The target is the large ribosomal subunit protein uL23 from Verrucomicrobiota, or possibly one domain of it. The site combines helical residues near the start and middle of its chain with neighboring strands and loops.

Target sequence: MNEPFDHLQTVLLTEKATLLSEKENQYVFRVAPRANKLEIKRAVEVLFKKTVVNVNTANFAGKKKRERTASFGRRANWKKAIVTLKEGEKLDLV

The binder is an antibody Fv with a heavy and a light chain, each numbered sequentially.

Starting design: VH: EVQLVESGGGLVQPGGSLRLSCAASGFDIEDYHMTWVRQAPGKGLEWIGYINAFDGSTYYASWAKSRSTISRDTSKNTVYLQMGSLRAEDMAVYYCARLFLLPGVGIVAWGQGTTVTVSS VL: AIRMTQSPSSFSASTGDRVTITCQASESIGNSLSWYQQKPGKAPKLLIYYADTLQSGVPSRFSGSGSGTDFTLTISSLQPEDFATYYCAQSLSSESPPVVFGGGTKVEIK

Computed backbone of the complex, before any changes:
Amino acid sequence: MNEPFDHLQTVLLTEKATLLSEKENQYVFRVAPRANKLEIKRAVEVLFKKTVVNVNTANFAGKKKRERTASFGRRANWKKAIVTLKEGEKLDLV
Amino acid sequence: EVQLVESGGGLVQPGGSLRLSCAASGFDIEDYHMTWVRQAPGKGLEWIGYINAFDGSTYYASWAKSRSTISRDTSKNTVYLQMGSLRAEDMAVYYCARLFLLPGVGIVAWGQGTTVTVSS
Amino acid sequence: AIRMTQSPSSFSASTGDRVTITCQASESIGNSLSWYQQKPGKAPKLLIYYADTLQSGVPSRFSGSGSGTDFTLTISSLQPEDFATYYCAQSLSSESPPVVFGGGTKVEIK
């Protein structure tokens, strides 16, 4: 298994994410919860042959249900990464 | 060491059903989407559907939607494919795989496949 | 839905030949194309992704090109281990299933 694929899970194509890519050359990914900024940078650079100048990450708790389930919370984490490419480089998502 | 091991193949009767298992190791199926693809003897690859790692929602090819169910047991790190109303054209090798919803990437890791034979 | 058309469906070639396989999408998919190699009795393996990027461990004799609707896989000098079936696939393009395979191209030894 290629290590870069262990860190990147999906690209987000929401209206906000699309606007970031068009205006700010920033691309939004959902990444593995354990991936750090350096691993995300490397993954994007290896997979798409681009130069990453910045990575910002944010952790989000998954939606939780206040149900009667006995399951003590393994929170369904997800991590978002906003990746900025070098000026003049683009990731063609369409 | 990512491994995907399919099982549950074998001989089935027309009109019957199959339930295939895909045991994953080396990674958590809650972190990566999982997909099923099949290949009839001498034919090309045919995508069946996938299960979203994060919310468990499922998506299917139009031909498969009415008679297929993809599910998982995260405590066993295992993904399942159930398909009913089997016919001769369902005879195939069935693969599970990791699906990356990344532009131009798709499927990276494949299992060895399990063979389903439909007798008539 | 997007359809992927590969040509030729099969052909015979000799070791050392330059081999070209084409793949056409029914509508533009940008660079959202991958190539797979499948040897008999084995699962496919990813060869090229994002139209032209070689997967780790893939020999440099393989190359991909194209964008939009027309894509090409080239093997610059065919080796004995390259006799296989090759599939293109589109992945994550607008308004399509997440993966759509082409029909495959079988490269046979002459």
């Amino acid at each position: 298994m290629n290590e870069p694929f262990d860190h990147l899970q999906t690209v987000l194509l929401t209206e906000k994410a699309t606007l970031l890519s068009e205006k700010e050359n920033q691309y939004v990914f959902r990444v593995a919860p354990r991936a750090n900024k350096l691993e995300i940078k490397r993954a994007v650079e290896v997979l798409f042959k681009k130069t990453v100048v910045n990575v910002n990450t944010a952790n989000f708790a998954g939606k939780k249900k206040r149900e009667r389930t006995a399951s003590f919370g393994r929170r369904a984490n997800w991590k978002k990464a906003i990746v900025t490419l070098k000026e003049g480089e683009k990731l063609d998502l369409v | 060491e990512v491994q995907l091991v399919e099982s549950g193949g074998g001989l089935v009767q027309p009109g019957g059903s199959l339930r295939l298992s895909c045991a994953a190791s080396g990674f958590d199926i809650e972190d990566y989407h999982m997909t099923w693809v099949r290949q009839a003897p001498g034919k090309g690859l045919e995508w069946i559907g996938y299960i979203n790692a994060f919310d468990g929602s499922t998506y299917y090819a139009s031909w498969a939607k009415s008679r297929s169910t993809i599910s998982r047991d995260t405590s066993k790190n295992t993904v399942y494919l159930q398909m009913g109303s089997l016919r001769a054209e369902d005879m195939a090798v069935y693969y599970c795989a990791r699906l990356f919803l990344l532009p131009g990437v798709g499927i990276v890791a494949w299992g060895q496949g399990t063979t389903v034979t439909v007798s008539s | 839905a997007i359809r992927m058309t590969q040509s030729p469906s099969s052909f015979s070639a000799s070791t050392g030949d330059r081999v070209t396989i084409t793949c056409q999408a029914s509508e533009s998919i940008g660079n959202s194309l991958s190539w797979y190699q499948q040897k008999p009795g084995k699962a496919p393996k990813l060869l090229i992704y994002y139209a032209d990027t070689l997967q780790s461990g893939v020999p440099s004799r393989f190359s991909g090109s194209g964008s939009g609707t027309d894509f090409t896989l080239t093997i610059s000098s065919l080796q004995p281990e390259d006799f296989a079936t090759y599939y293109c696939a589109q992945s994550l393009s607008s308004e399509s299933p997440p993966v759509v395979f082409g029909g495959g191209t079988k490269v046979e030894i002459k």

All structures here are modelled, and the effects on binding are estimates that no experiment has tested.

## Trial 1: Heavy 32

Heavy Y32, in CDR-H1, rests against target Q9. What happens when heavy Y32->G removes the side chain? Predicted affinity is higher, and the replacement is carried forward. Glycine makes no steady target contact, so the contacts do not explain the gain, though the ring may have been awkwardly placed in this pose.

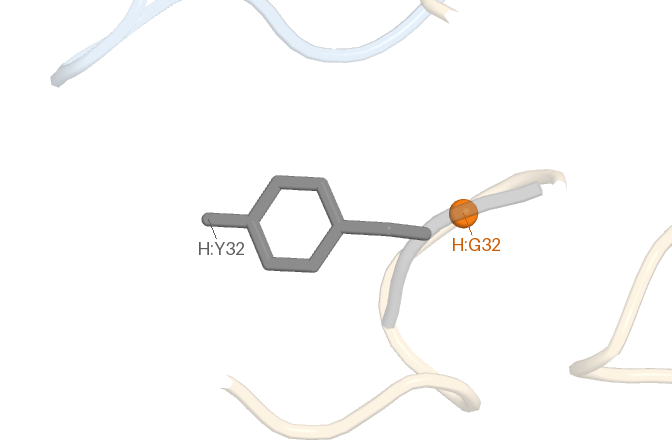
Heavy Y32->G, with the old binder laid onto the new pose and no target residue near enough to draw; close-ups show old side chains gray, new ones orange and target residues blue. Each close-up shows one of several predicted models, with close polar atoms joined by dashes; a bond that most other predictions lack is treated as absent in the text.

## Trial 2: Heavy 103 and 105

In CDR-H3, heavy P103 touches target V11, F48 and L93, while heavy V105 touches target F5 and L47. How does this greasy patch take heavy P103->M + heavy V105->I? The pair is expected to hurt greatly, and the complex cannot be modelled reliably. Both new residues are hydrophobic, so extra bulk or the loss of proline's rigidity may be the trouble in this setting.

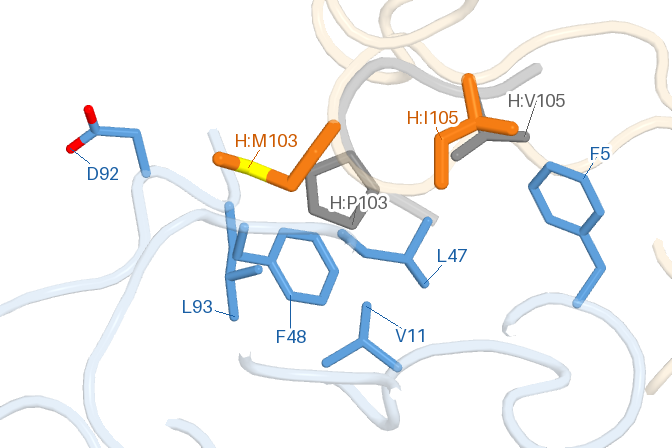
Heavy P103->M + heavy V105->I, with target F5, V11, L47, F48 and L93.

## Trial 3: Heavy 105

Heavy V105 lies against target F5 and L47. What does heavy V105->L do on its own? The variant is expected to be a weaker binder, and its placement is uncertain. Leucine is longer and branches farther from the backbone, which may suit this spot less well.

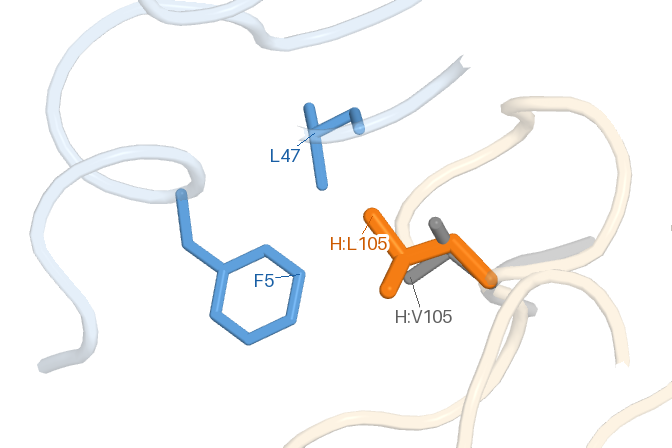
Heavy V105->L, with target F5 and L47.

## Trial 4: Heavy 100 and 101

Heavy F100 contacts target F5 and Q9, and heavy L101 forms a backbone-to-backbone hydrogen bond with target V11. What follows from heavy F100->W + heavy L101->F? The modelled interface deteriorates sharply, leaving no dependable pose. Larger side chains could crowd CDR-H3 away from the target's strand, although neither replacement can be blamed individually.

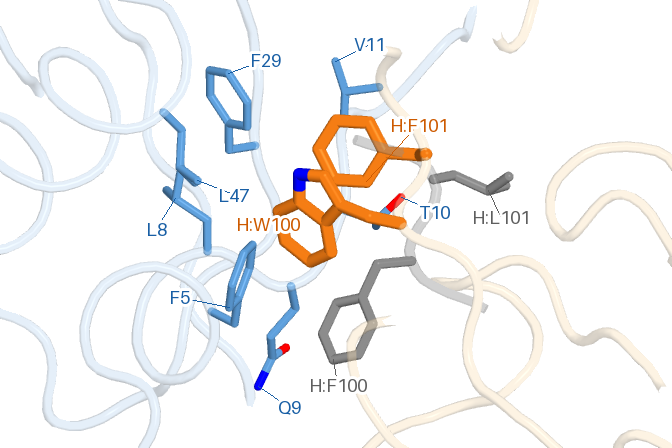
Heavy F100->W + heavy L101->F, with target F5, Q9, T10 and V11.

## Trial 5: Heavy 100 and light 49, 50 and 54

Heavy F100 meets target F5 and Q9. Light Y49, a framework residue, covers target F5 and L47, light Y50 in CDR-L2 touches target F48, and light L54 has no lasting contact. How does the design fare with heavy F100->W + light Y49->T + light Y50->K + light L54->E? The set is predicted to destabilize the complex severely, and no clear binding position emerges. Trading the tyrosines for threonine and lysine plausibly strips cover from a hydrophobic surface, but the tryptophan and glutamate are suspects too.

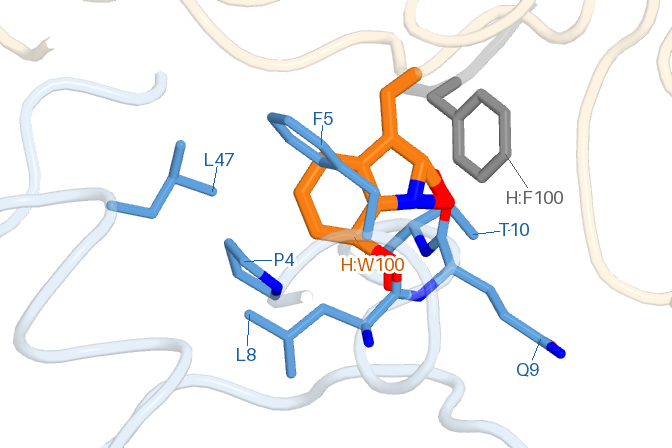
Heavy F100->W, with target P4, F5, L8 and Q9.

## Trial 6: Light 49 and 50

Light Y49 sits on target F5 and L47, and light Y50 on target F48. What is the effect of light Y49->F + light Y50->G? Predicted affinity is lower. Phenylalanine keeps the contacts with target F5 and L47, but glycine holds nothing, the binder shifts, and heavy P103 leaves target V11. The missing ring is the likelier cause, though the lost hydroxyl at light 49 may also matter.

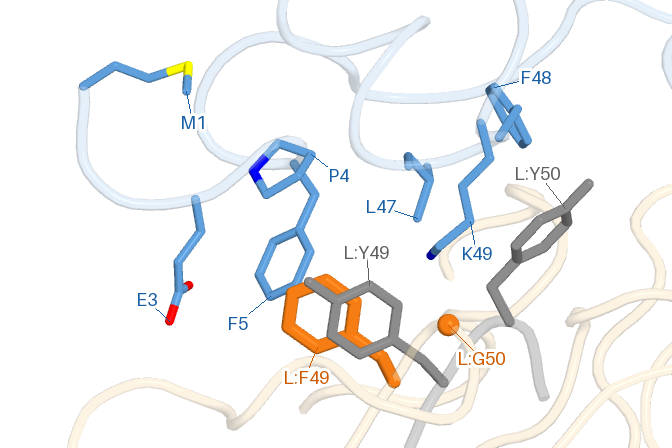
Light Y49->F + light Y50->G, with target F5, L47 and F48.

## Trial 7: Heavy 54, 101, 102 and 108

Heavy F54, in CDR-H2, leans on target R30, and heavy L101 bonds to the backbone of target V11. Heavy L102 nestles among target L8, Q9, T10 and F29, and heavy V108 touches target F5. What comes of heavy F54->D + heavy L101->I + heavy L102->F + heavy V108->T? A much weaker binder is expected, with no trustworthy pose. Aspartate could in principle pair with target R30, but the set also enlarges a well-surrounded leucine and puts a hydroxyl beside target F5, either of which might spoil the packing.

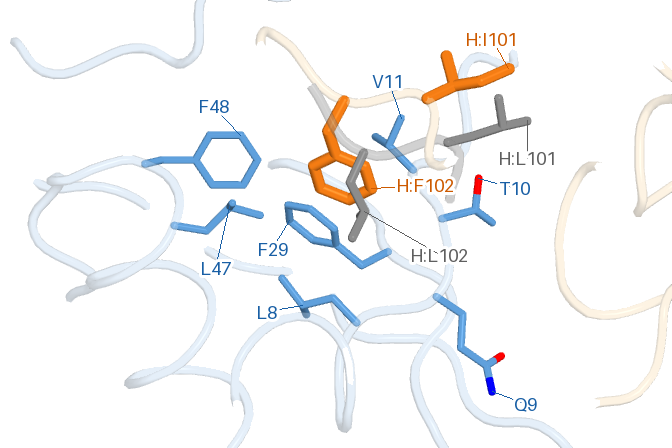
Heavy L101->I + heavy L102->F, with target L8, Q9, T10, V11 and F29.

## Trial 8: Heavy 101 and light 49

Heavy L101 holds target V11 through its backbone, and light Y49 packs against target F5 and L47. Which way does heavy L101->V + light Y49->R move the design? The pair is expected to hurt. Valine keeps the bond to target V11 and adds a backbone hydrogen bond to target T10. Arginine still reaches target F5 and L47, but heavy V105 loses target L47. A flexible, charged side chain may cover this patch less well than a ring, although the valine's share is unknown.

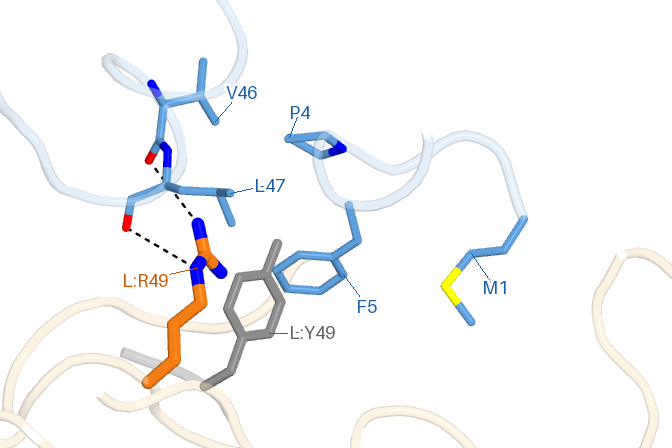
Light Y49->R, with target P4, F5, V46 and L47.

## Trial 9: Heavy 53 and 101, light 98 and 99

Heavy L101 has its backbone bond to target V11, while heavy A53 and the CDR-L3 residues light P98 and light V99 make no steady target contact. What about heavy A53->S + heavy L101->I + light P98->E + light V99->I? Predicted affinity is far lower, and the binder cannot be placed with confidence. The contacts offer no clear explanation; a change in loop shape is one possibility.

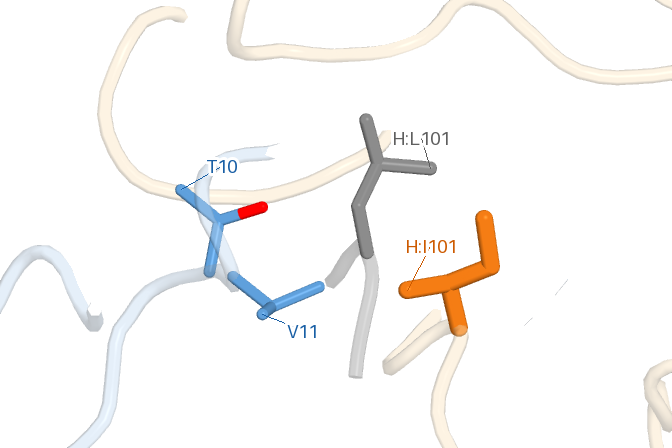
Heavy L101->I, with target T10 and V11.

## Trial 10: Heavy 32 and 100

Heavy G32 has no stable contact, and heavy F100 lies against target F5 and Q9. What does heavy G32->Y + heavy F100->S do? The modelled interface improves greatly, and this becomes the best design so far.

The binder shifts, and the serine only grazes target F5. The restored tyrosine packs against target D6 and hydrogen-bonds to its backbone, while heavy R98 gains a salt bridge to the same residue. Target Q9 gains a hydrogen bond from the backbone of heavy D31 and packing from heavy F54, though heavy L101 and heavy P103 let go of target V11. Since this design differs from the start only by heavy F100->S, the serine earns the credit over the start, probably by making room for this polar network.

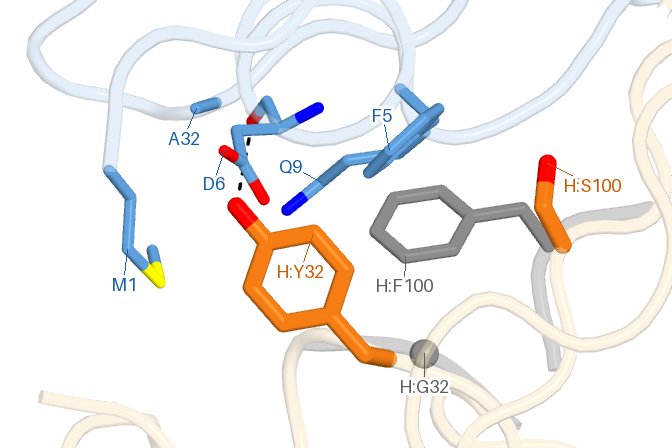
Heavy G32->Y + heavy F100->S, with the old binder laid onto the new pose, beside target F5, D6 and Q9.

## Trial 11: Heavy 103 and 105

Heavy P103 now touches target L93, and heavy V105 still meets target F5 and L47. How does heavy P103->M + heavy V105->I behave in this pose? Predicted affinity is essentially unchanged, so the pair is not kept. Methionine reaches target F48 as well as L93, isoleucine keeps valine's partners, and heavy D31 gains target P33. However, light Y50 loses target F48, heavy F54 loses target T10, and heavy L102 loses target F5. Gains and losses seem to cancel, and the contrast with trial 2 shows how much the surrounding design matters.

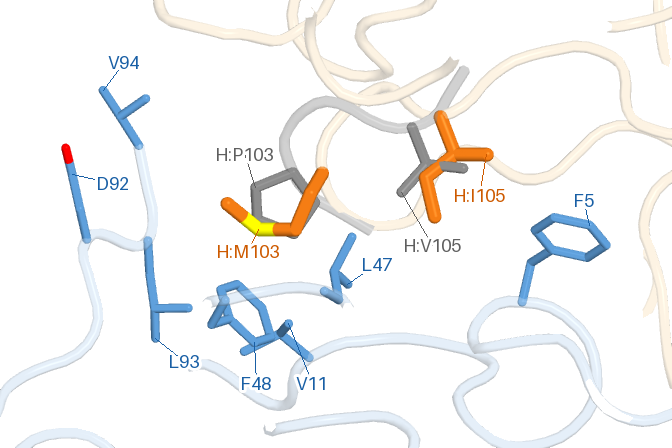
Heavy P103->M + heavy V105->I, with target F5, L47, F48 and L93.

## Trial 12: Heavy 105

Heavy V105 spans target F5 and L47. What happens with heavy V105->I alone? It is predicted to destabilize the complex. Isoleucine retains only target F5, heavy L102 also loses target L47, and light Y49 loses target F5. The bond from heavy D31 to target Q9 disappears, and new contacts from heavy Y32 to target Q9 and heavy H33 to target T10 apparently fail to compensate. Comparison with trial 11 suggests that methionine at heavy 103 helps accommodate the isoleucine.

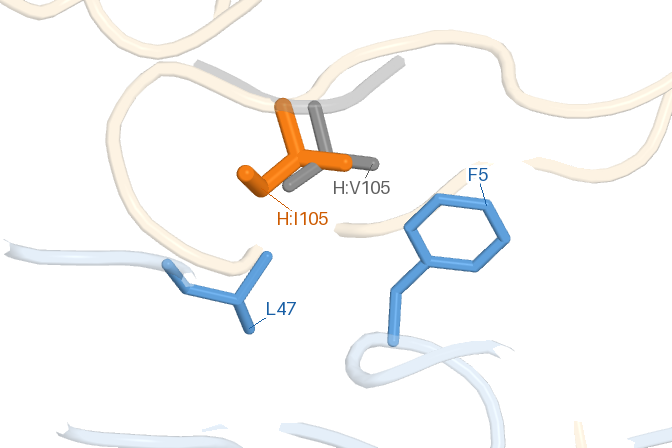
Heavy V105->I, with target F5 and L47.

## Trial 13: Light 29 and 50

Light I29, in CDR-L1, just brushes target V94, and light Y50 rests on target L47 and F48. How does the complex respond to light I29->F + light Y50->W? The modelled interface deteriorates badly, and the pose becomes uncertain. Tryptophan may be too broad for the tyrosine's place, or phenylalanine may distort its own loop.

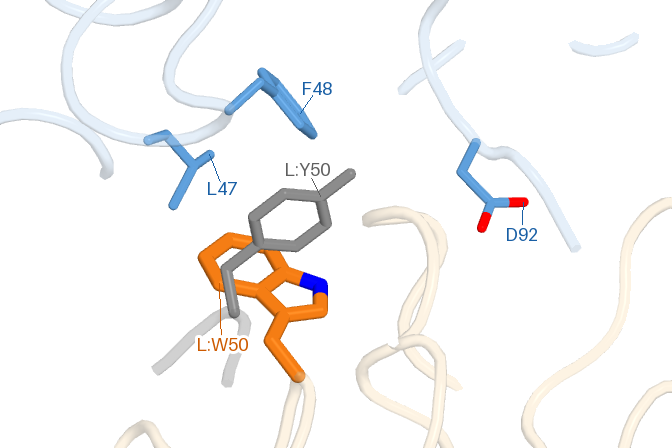
Light Y50->W, with target L47, F48 and D92.

## Trial 14: Heavy 27, 54 and 98, light 56

Heavy F27 has no steady contact, and heavy F54 covers target Q9, T10 and R30. Heavy R98 forms a salt bridge with target D6, and light S56 hydrogen-bonds to target E3. What results from heavy F27->I + heavy F54->L + heavy R98->M + light S56->G? The set is expected to hurt severely, and it yields no reliable pose. Methionine cannot form the salt bridge and glycine lacks serine's hydroxyl, so lost polar pairing is a plausible cause, alongside the lost rings.

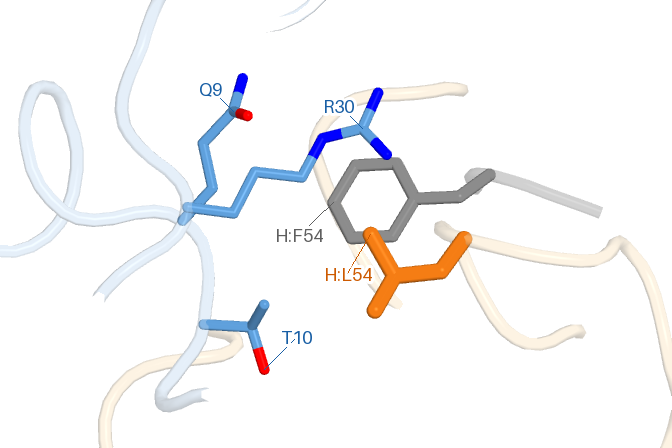
Heavy F54->L, with the variant laid onto the earlier design's pose, beside target Q9, T10 and R30.

## Trial 15: Heavy 98 and 102, light 30 and 50

Heavy R98 pairs with target D6, and heavy L102 contacts target F5, L8, T10 and L47. Light G30 skims target D92, while light Y50 touches target L47 and F48. Where does heavy R98->G + heavy L102->I + light G30->Y + light Y50->F lead? This variant is expected to be a far weaker binder, without a settled position on the target. As in trial 14, the arginine is gone, which suggests that its salt bridge matters, but neither trial isolates it.

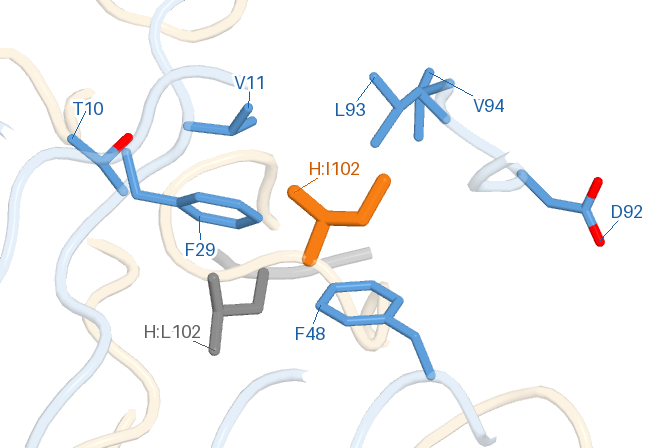
Heavy L102->I, with target T10, V11, F29 and F48.

## Trial 16: Heavy 30, 103 and 105, light 98

Heavy E30 makes a salt bridge with target K65, heavy P103 touches target L93, and heavy V105 touches target F5 and L47. Light P98 has no lasting contact. What does heavy E30->Q + heavy P103->M + heavy V105->I + light P98->L bring? The set is predicted to stabilize the complex, and it becomes the best design so far.

Methionine spans target F48 and L93, and isoleucine holds target F5 and L47. Light Y49 gains a hydrogen bond to target E3, light L46 gains target F5, and heavy D31 gains target P33. Heavy L102 and light Q55 lose target F5, and heavy F54 loses target T10. The difference from trial 11 lies in the glutamine and leucine, yet neither steadily touches the target, so the benefit is presumably indirect.

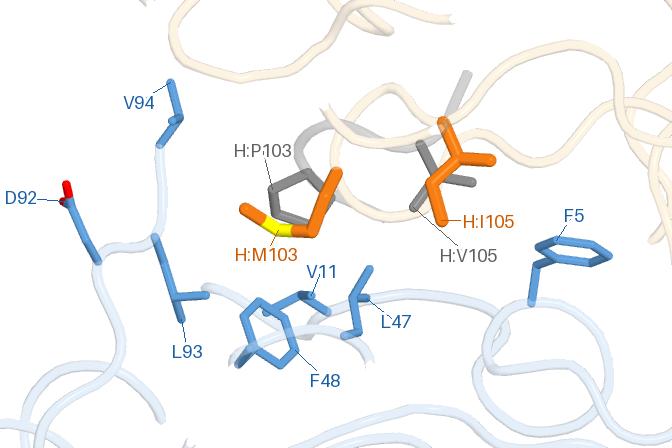
Heavy P103->M + heavy V105->I, with target F5, L47, F48 and L93.

## Trial 17: Heavy 26

Heavy G26, in CDR-H1, has only a glancing contact with target M1. What does heavy G26->S change? The modelled interface is about as good as before, and the replacement is not kept. Serine grazes target M1 just as lightly, probably leaving its hydroxyl little to do.

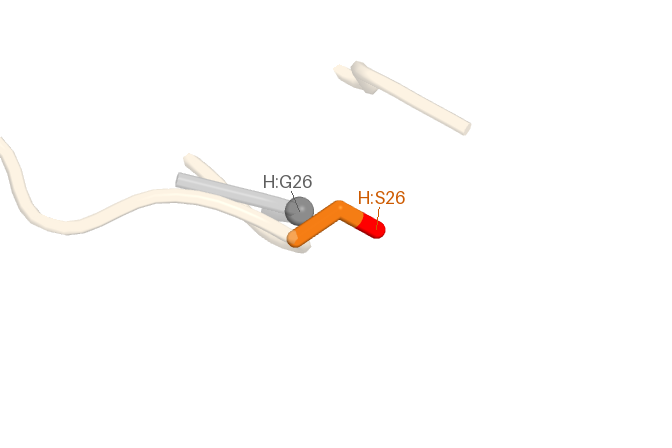
Heavy G26->S, with no target residue near enough to draw.

## What the target wants

The best design overall comes from trial 16. It carries heavy E30->Q + heavy F100->S + heavy P103->M + heavy V105->I + light P98->L. Its interface is modelled with confidence, and its predicted affinity is far higher than at the start.

Final design: VH: EVQLVESGGGLVQPGGSLRLSCAASGFDIQDYHMTWVRQAPGKGLEWIGYINAFDGSTYYASWAKSRSTISRDTSKNTVYLQMGSLRAEDMAVYYCARLSLLMGIGIVAWGQGTTVTVSS VL: AIRMTQSPSSFSASTGDRVTITCQASESIGNSLSWYQQKPGKAPKLLIYYADTLQSGVPSRFSGSGSGTDFTLTISSLQPEDFATYYCAQSLSSESPLVVFGGGTKVEIK

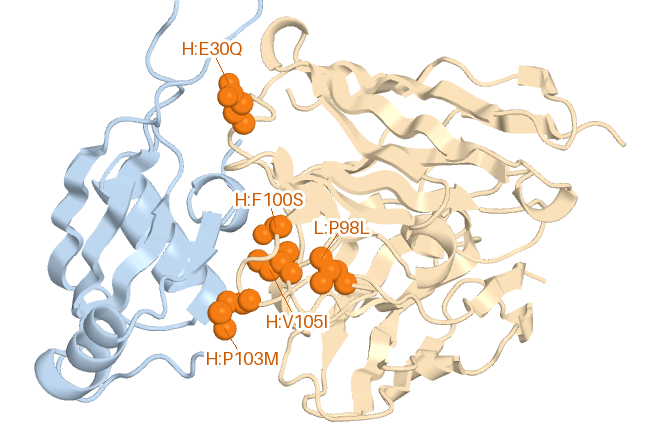
The whole final complex, with the target pale blue, the binder pale orange and side chains that differ from the start as orange spheres.

The predictions favor hydrophobic cover for target F5, L47, F48 and L93. Aliphatic side chains supply it at heavy L102, M103, I105 and V108 and at light L46, with heavy L102 also reaching target L8, T10 and F29. Aromatic rings complete the cover, with light Y49 on target P4, F5 and L47 and light Y50 on target L47.

Around that patch, the predictions favor complementary polar groups: heavy R98 and Y32 for target D6, the backbone of heavy D31 for target Q9, light Y49 and S56 for target E3, and light D52 for target K49. The ring of heavy F54 lies on target Q9 and R30. A small serine at heavy 100 appears to let this arrangement form.

The modelled results argue against a large ring at heavy 100 and against enlarging heavy 105 on its own. They also discourage replacing heavy R98, heavy L102, light Y49 or light Y50, although those warnings all come from combined replacements. Methionine at heavy 103 with isoleucine at heavy 105 is favored only alongside the other changes in the final design.